# A helical minibinder against ribosome-binding factor A

The starting design was a 63-residue minibinder with two helices, set against bacterial ribosome-binding factor A. Helix 1 crossed the target's sheet and continued along a target helix, where helix 2 joined it. All structures and binding outcomes here came from computation, not experiment.

Target sequence: MDGYKRTDRLNELFREEIALLLQRKVKDPRVHDVTVTAVRTSPELDVAKVYVVVPGDAAARAAALEGLRHAAPFLRHELGRTLRLRRIPELRFEYDDVHERAMRIEQLLREIKASEADEAGERPATDADSTAPPLDEPRR

Starting design: SIEMEEKIEDDEYIIKMYPKLLKYIKKQIKKSGGKLQKILKRDYKEYEKILESYKERYRKRRQ

A model of the two together, with the target as the first chain:
Amino acid sequence: MDGYKRTDRLNELFREEIALLLQRKVKDPRVHDVTVTAVRTSPELDVAKVYVVVPGDAAARAAALEGLRHAAPFLRHELGRTLRLRRIPELRFEYDDVHERAMRIEQLLREIKASEADEAGERPATDADSTAPPLDEPRR
Amino acid sequence: SIEMEEKIEDDEYIIKMYPKLLKYIKKQIKKSGGKLQKILKRDYKEYEKILESYKERYRKRRQ
């Protein structure tokens, strides 16, 4: 079990604050639709890995990551002002490929069930919507 | 190099989350057949390889 929770709480705090800053303070349109899915901060507070997803294709993903890299010093500065921590880590943005792959599986299941419904005499298998994406949209 | 170090830092989160995704896919494989099952099995194998590469890089960095 996670017997040590200090970095978990800091990770969640960073996730919430970065998401708010991206929504309210960053004007770059490339990052407008970015969702912050998780933050993982080193124990020494040197680096925080910020995991993100964005709708769209690989070009939208690349553009979002470039916009986030451009905004990173501004975001770090704003975090320092908002959170009043002694040390604010360097922000490094990464695409959350696990989340994207989970959403792709969900889309595949939806598409196949729709295709089967078009054939007479077959009903879609609605396995309780088969479940929410299992790992990336926790109810936190 | 720097890309290895970045992947290792990301790998801790990824190593925890990929098994959950794999479990979900395996459950869907059991409930599926035909073309859907074939696609899901292919994705499962691909994602398994991705997880192993993260684990390998994570172990090397800790050494």
């Amino acid at each position: 079990m996670d017997g040590y929770k200090r970095t978990d709480r800091l990770n969640e705090l960073f996730r919430e604050e970065i998401a708010l800053l991206l929504q309210r303070k960053v004007k770059d349109p490339r990052v407008h639709d970015v969702t912050v899915t998780a933050v993982r901060t080193s124990p020494e507070l040197d680096v925080a890995k910020v995991y993100v997803v964005v709708p769209g294709d690989a070009a939208a993903r690349a553009a979002a990551l470039e916009g986030l890299r451009h905004a990173a010093p501004f975001l770090r500065h704003e975090l320092g002002r908002t959170l009043r921590l002694r040390r604010i880590p360097e922000l490094r943005f990464e695409y959350d490929d696990v989340h994207e792959r989970a959403m792709r599986i969900e889309q595949l299941l939806r598409e196949i069930k729709a295709s089967e419904a078009d054939e007479a005499g077959e009903r879609p298998a609605t396995d309780a919507d088969s479940t929410a994406p299992p790992l990336d949209e926790p109810r936190r | 190099s720097i890309e290895m170090e970045e992947k290792i830092e990301d790998d801790e989160y990824i190593i925890k989350m990929y098994p959950k995704l794999l479990k979900y896919i395996k459950k869907q494989i059991k409930k599926s057949g035909g073309k859907l099952q074939k696609i899901l099995k292919r994705d499962y194998k691909e994602y398994e390889k991705i997880l192993e590469s993260y684990k390998e890089r994570y172990r090397k960095r800790r050494q």

On the sheet, binder Asp10 paired with target Lys49, while binder Tyr13 lay against target Ala38, Arg40 and Tyr51. Binder Met17, Tyr18 and Leu21 gathered around target Val98 near the start of the target helix. Farther along, binder Tyr24 and Ile25 covered target Ile105, and binder Leu36 met target Leu108, Leu109 and Ile112.

Every mutation below was in the binder. Each mutant was made from and compared with the working design, meaning the best design so far.

## Along the target's helix and sheet

Met17Ala and Leu36Lys changed a methionine resting on target Val98 and the leucine beside target Leu108, Leu109 and Ile112. With these mutations, predicted binding weakened greatly. The mutant could not be placed reliably on the target. A charge against that hydrophobic patch was a plausible cause, though the two changes were not separated.

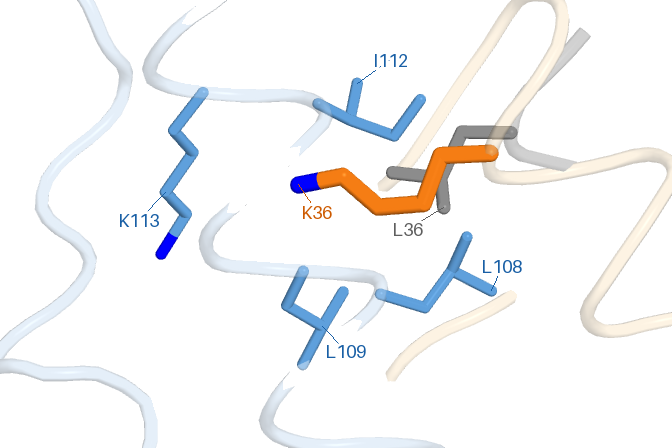
Leu36Lys overlaid on the earlier pose near target Leu108, Leu109 and Ile112, with the old side chain gray, the new one orange and target residues blue. Here and below, any dashes link polar atoms that lie close in one sampled model; the text counts only contacts that most of the models share.

Tyr13Phe removed the hydroxyl from a tyrosine hydrogen-bonded to target Asp96, and Leu36Phe enlarged the leucine on the hydrophobic patch. The result was predicted to be a far looser binder than the working design. Its position was uncertain, and either the missing hydrogen bond or crowding at the patch could have been responsible.

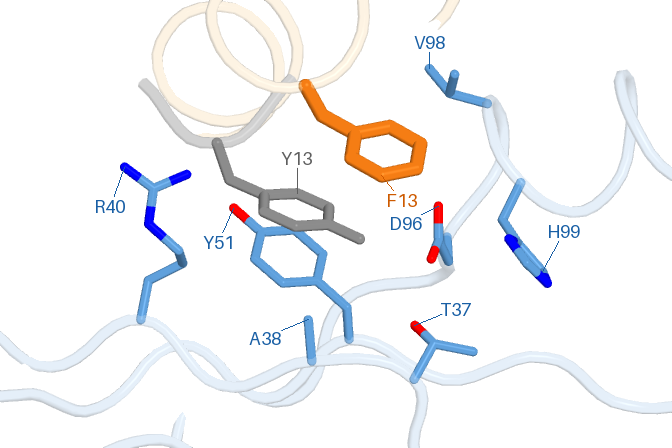
Tyr13Phe among target Ala38, Arg40, Tyr51 and Asp96.

Asp10Lys reversed a charge that contacted target Lys49 and Tyr51, and Ile39Lys replaced an isoleucine lying on target Leu108. In the model, the pair left binding about the same, and neither was kept. Binder Lys10 formed a salt bridge with target Glu94, and binder Glu9 gained bridges to target Arg40 and Lys49. Lost packing may have offset this: binder Lys39 only grazed target Leu108, and binder Tyr18 and Asp43 no longer packed against the target's Arg101 and Ile105, respectively.

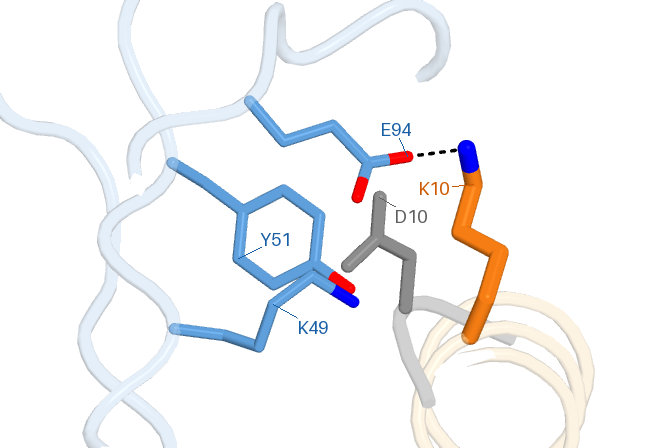
Asp10Lys beside target Lys49, Tyr51 and Glu94.

Asp10Glu lengthened the acid bonded to target Lys49 and Tyr51, while Tyr54Phe altered a ring that scarcely reached target Asp97. With both in place, modelled binding weakened. No dependable pose emerged, but the longer acid may have fitted the aspartate's polar contacts poorly despite having the same charge.

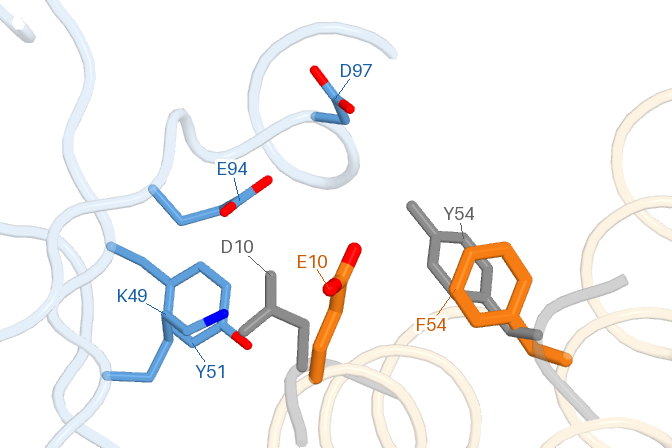
Asp10Glu and Tyr54Phe with target Lys49, Tyr51, Glu94 and Asp97.

Ile14Val and Leu36Val shortened the side chains on target Val98 and on the patch around target Leu109. This mutant was expected to be a looser binder than the working design. Binder Val14 had no consistent contact, and Val36 kept only target Ile112. Valine was still hydrophobic but apparently too short to cover the same surfaces.

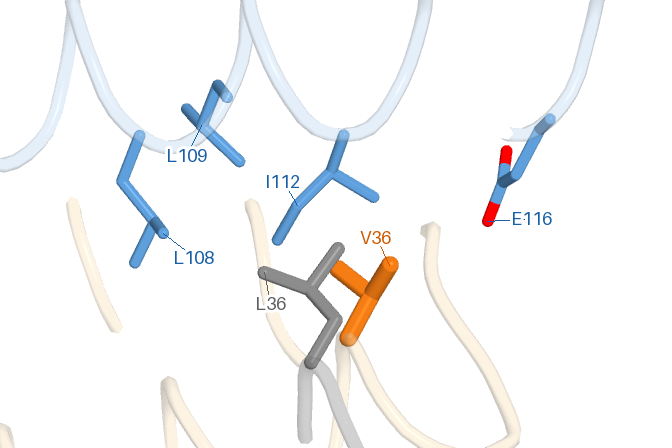
Leu36Val facing target Leu108, Leu109 and Ile112.

## The middle and end of helix 1

Met17Ile and Tyr18Glu changed two residues on target Val98, of which the tyrosine also hydrogen-bonded to target Asp97 and Arg101. They made the binder bind far worse in the prediction, with no reliable placement. Exchanging the ring for an acid probably cost packing and may have brought repulsion from target Asp97.

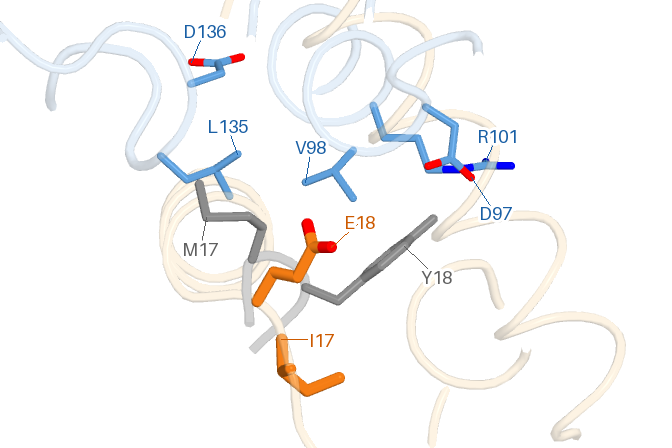
Tyr18Glu and Met17Ile overlaid on the earlier pose near target Asp97, Val98 and Arg101.

Glu12Tyr replaced an acid in glancing contact with target Arg40, and Gln28Lys a glutamine lying on target Leu109. With this pair, computed binding fell sharply. The pose was too uncertain to show why, although a charge beside the target leucine may have been unfavorable.

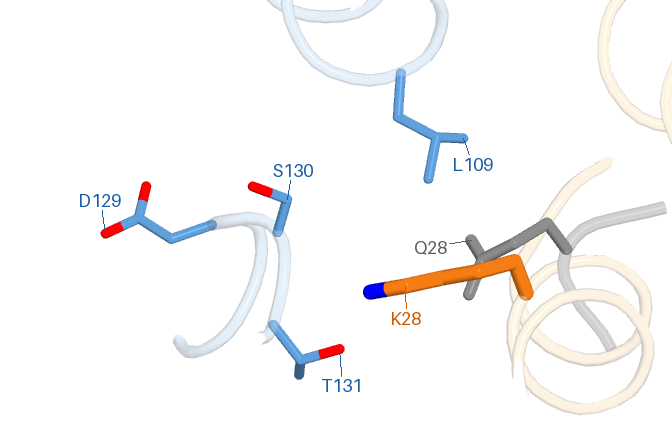
Gln28Lys with target Leu109, Asp129, Ser130 and Thr131.

Tyr18Gln removed the ring that met target Asp97, Val98 and Arg101, and Ile50Val trimmed a residue that only brushed target Asp97 and Arg101. The mutant was modelled as a much looser binder than the working design. Its contacts could not be assigned reliably. Like glutamate, glutamine can hydrogen-bond, but it probably lacked the tyrosine's reach and packing surface.

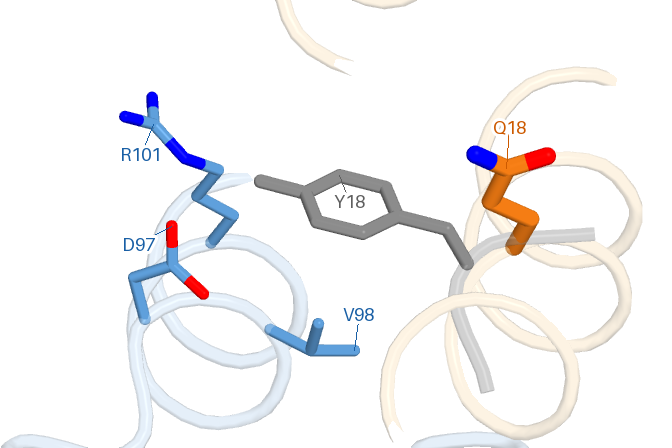
Tyr18Gln overlaid on the earlier pose beside target Asp97, Val98 and Arg101.

Met17Arg and Gln28His changed the residues lying on target Val98 and Leu109, respectively. Together they made predicted binding far worse, and no clear pose was found. Either a charge facing the valine or a rigid polar ring facing the leucine might have disrupted packing.

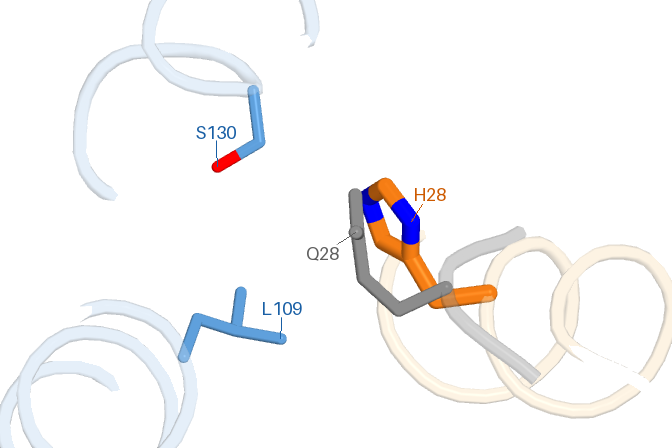
Gln28His overlaid on the earlier pose near target Leu109 and Ser130.

## Helix 1 over the target's sheet

Glu9Val replaced an acid with no consistent target contact, and Asp10Lys the acid bonded to target Lys49 and Tyr51. With these mutations, predicted binding improved, and the mutant became the working design. Binder Val9 nestled against target Arg40, Ser42 and Lys49, while binder Lys10 lay on target Tyr51 and formed a salt bridge with target Glu94. Binder Ile2 also reached target Val47, and binder Tyr47 hydrogen-bonded to target Arg101, though some packing along the target helix was lost.

Arginine and lysine have nonpolar stems, which probably suited the valine. Asp10Lys had brought no net gain earlier, hinting that Glu9Val mattered, but Ile39Lys clouded that comparison.

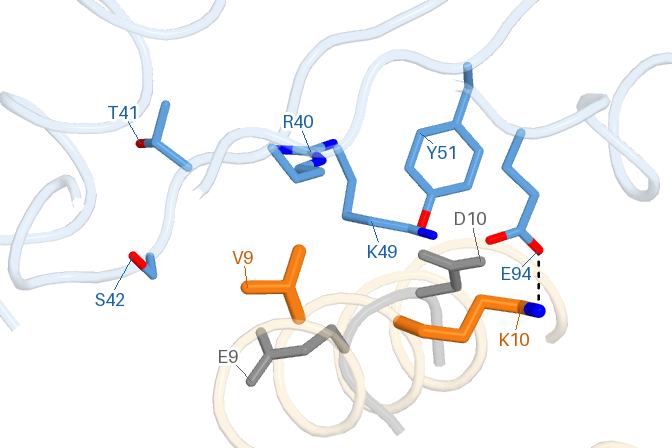
Asp10Lys and Glu9Val against target Arg40, Ser42, Lys49, Tyr51 and Glu94.

Ile2Tyr enlarged the residue on target Val47, and Val9Ala shrank the one against target Arg40, Ser42 and Lys49. The resulting binder was predicted to be far looser than the working design. Binder Tyr2 touched target Asp46 and Val47, and binder Glu12 gained a salt bridge to target Arg40, but binder Ala9 only skimmed target Arg40 and Tyr51. Losing the valine's packing likely outweighed the gains.

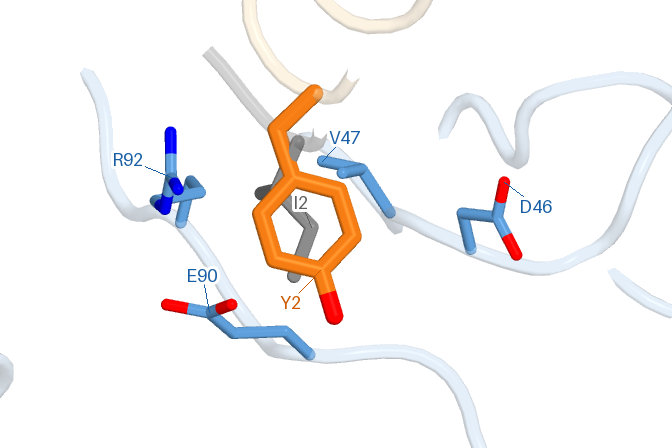
Ile2Tyr near target Asp46, Val47, Glu90 and Arg92.

Lys16Ser removed a positive charge close to target Arg40, and Met17Ala shortened the methionine on target Val98. They made little difference to modelled binding and were not carried forward. Binder Ser16 hardly met the arginine, while Ala17 still rested on the target valine. This tolerance suggested that Leu36Lys had been the costlier change when paired with Met17Ala, although the background differed.

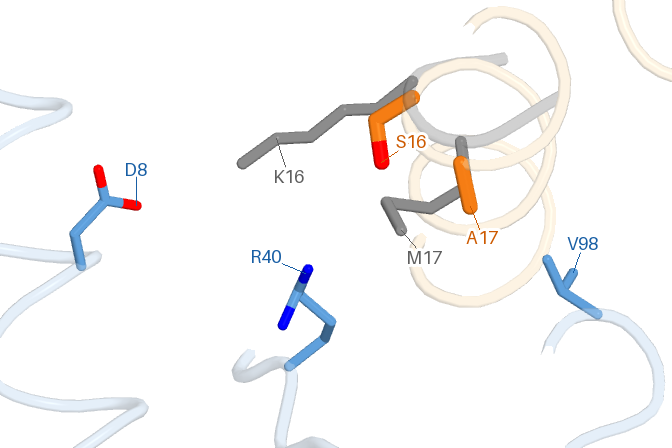
Met17Ala and Lys16Ser with target Arg40 and Val98.

Glu6His replaced an acid that bridged target Lys49 and Arg92, and Tyr13Ser removed the ring on target Ala38, Arg40, Tyr51 and Asp96. With both changes, computed binding weakened greatly. The binder had no trustworthy pose, plausibly because it had given up salt bridges and a broad packing surface at once.

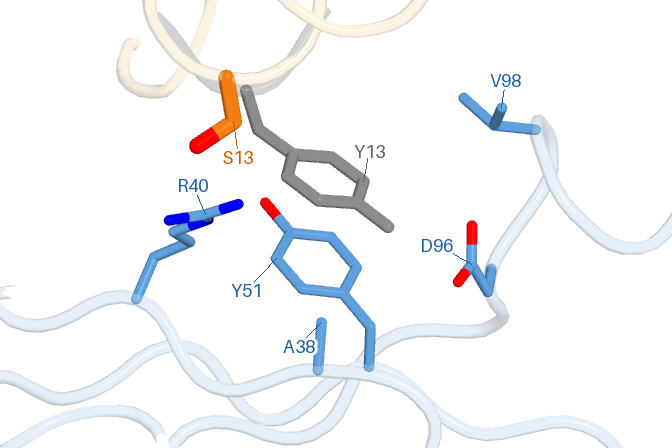
Tyr13Ser overlaid on the earlier pose among target Ala38, Arg40, Tyr51 and Asp96.

Lys10Tyr changed the lysine on target Tyr51 and Glu94, and Lys16Val the one near target Arg40. This mutant was expected to bind far more loosely than the working design. Binder Tyr10 kept both neighbors but had no salt bridge, and Val16 made no lasting contact. Binder Glu5 also came near target Glu44, so a lost charge pair and added repulsion may both have contributed.

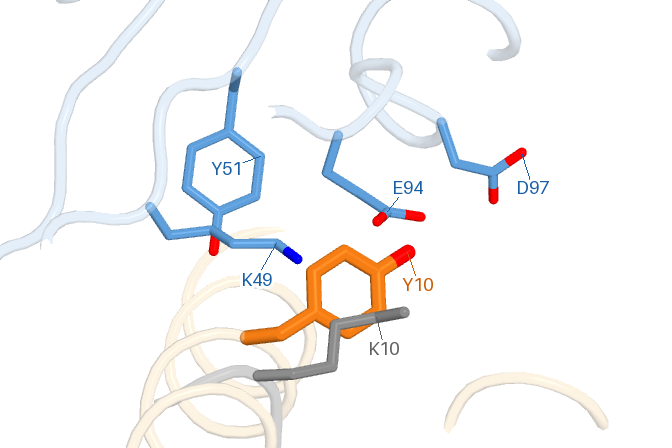
Lys10Tyr beside target Lys49, Tyr51, Glu94 and Asp97.

Val9Asn put a polar group where valine met target Arg40, Ser42 and Lys49, and Lys10Phe replaced the partner of target Glu94. The pair made the binder bind much worse in the model, and its placement was unresolved. As with Val9Ala and Lys10Tyr, lost nonpolar packing and a lost salt bridge were the likely costs.

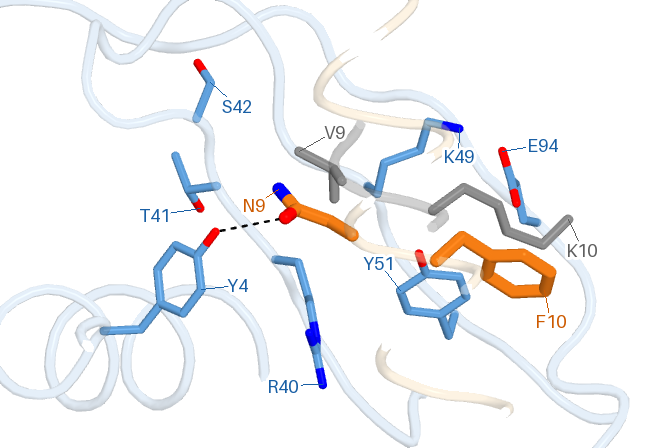
Lys10Phe and Val9Asn with target Arg40, Ser42, Lys49, Tyr51 and Glu94.

## Target Arg101 and the sheet contacts

Ile2Gln changed the isoleucine on target Val47, and Tyr47Asp the tyrosine that lay against and hydrogen-bonded to target Arg101. With these mutations, predicted binding dropped steeply. Binder Gln2 had no stable contact, and binder Glu6 lost its bridge to target Lys49. New salt bridges, from binder Asp47 to target Arg101 and binder Lys35 to target Glu116, apparently could not make up for the lost packing.

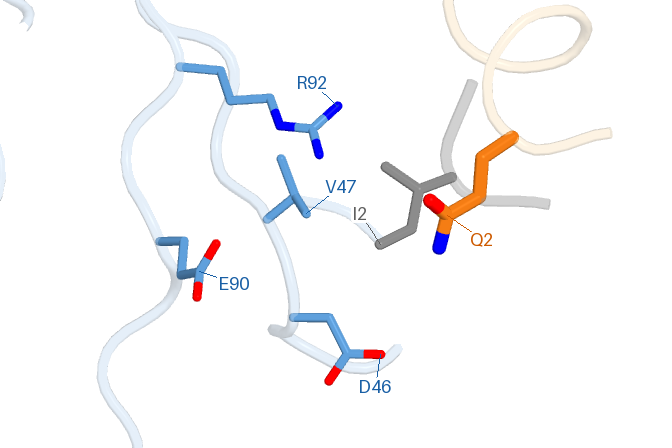
Ile2Gln near target Asp46, Val47, Glu90 and Arg92.

Tyr13Lys replaced the ring on target Ala38, Arg40, Tyr51 and Asp96, and Gln28Val the glutamine on target Leu109. The mutant was computed to be a far looser binder than the working design. It could not be positioned with confidence. Lysine probably lacked the ring's flat surface and may have been repelled by target Arg40.

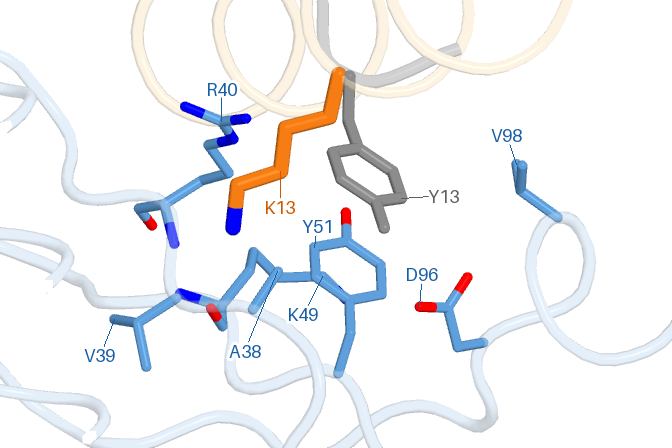
Tyr13Lys overlaid on the earlier pose near target Ala38, Arg40, Tyr51 and Asp96.

Tyr47Glu and Ile50Gln changed the tyrosine bonded to target Arg101 and an isoleucine that just reached the same arginine. They made modelled binding far worse. Binder Glu47 both lay against the arginine and formed a salt bridge with it, while binder Gln50 had no regular contact. These contacts did not explain so large a loss.

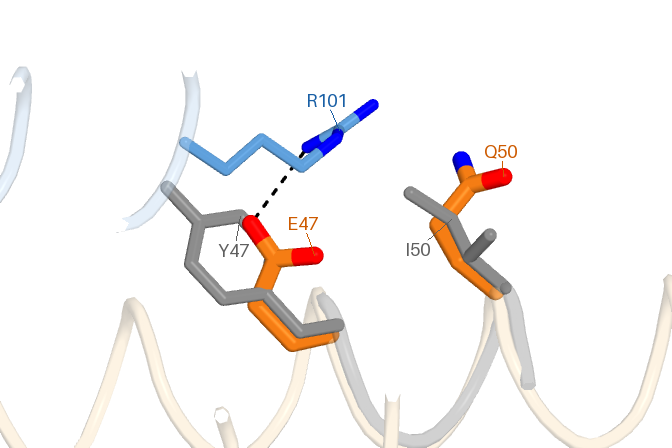
Tyr47Glu and Ile50Gln beside target Arg101, with the old binder overlaid on the new pose.

Ile14Lys and Glu46Gln changed residues that, in the working design, only grazed target Val98 and Arg101, respectively. With this pair, predicted binding improved, and both mutations were kept. Binder Lys14 formed salt bridges with target Glu94 and Asp97, while binder Gln46 remained marginal. Binder Tyr18 gained a hydrogen bond to target Asp97 and binder Leu21 regained target Val98, though binder Tyr47 lost its hydrogen bond to target Arg101. The new charge pairs were the likeliest reason, but neither mutation was tested alone.

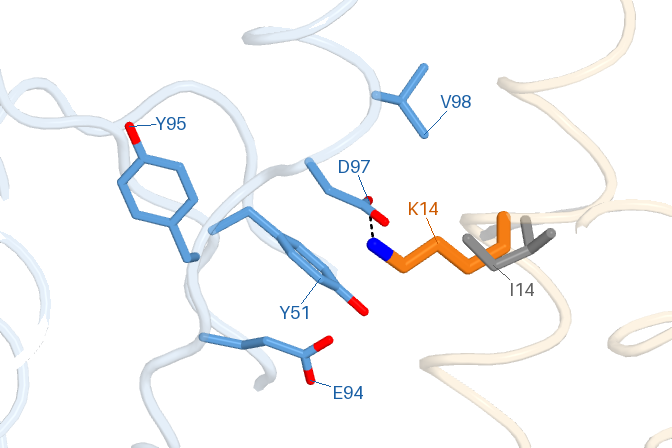
Ile14Lys near target Glu94, Asp97 and Val98.

## The whole interface

The best design carried Glu9Val, Asp10Lys, Ile14Lys and Glu46Gln. It was predicted to bind far better than the starting design, and its interface was modelled with confidence.

Final design: SIEMEEKIVKDEYKIKMYPKLLKYIKKQIKKSGGKLQKILKRDYKQYEKILESYKERYRKRRQ

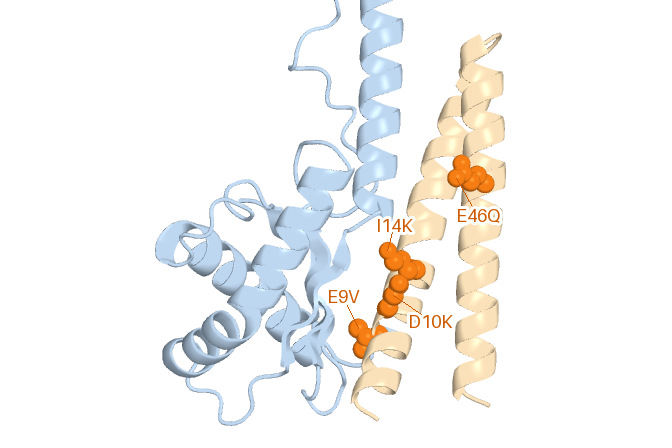
The final complex, with the target pale blue, the binder pale orange and side chains that differ from the start as orange spheres.

Because mutations came in pairs, the preferences of single positions remained inferences. On the sheet, the predictions favored a binder matched to the local charges: an acid at position 6 for target Lys49 and Arg92, and lysines at 10 and 14 for the acidic patch of target Glu94 and Asp97. They also favored nonpolar packing from binder Ile2 and Val9, and tyrosine at 13 to cover the sheet and hydrogen-bond to target Asp96.

Along the target helix, they favored binder tyrosines at 18 and 47 around target Arg101, glutamine at 28 and leucine at 36 spanning the hydrophobic patch. Binder Leu21, Tyr24 and Ile25 also covered this helix but were never varied, while positions 16 and 17 tolerated serine and alanine together. The predictions argued against replacing the tyrosines at 13, 18 and 47, shrinking or adding polarity at 9 or 36, and trading the salt bridge at 10 for an aromatic ring.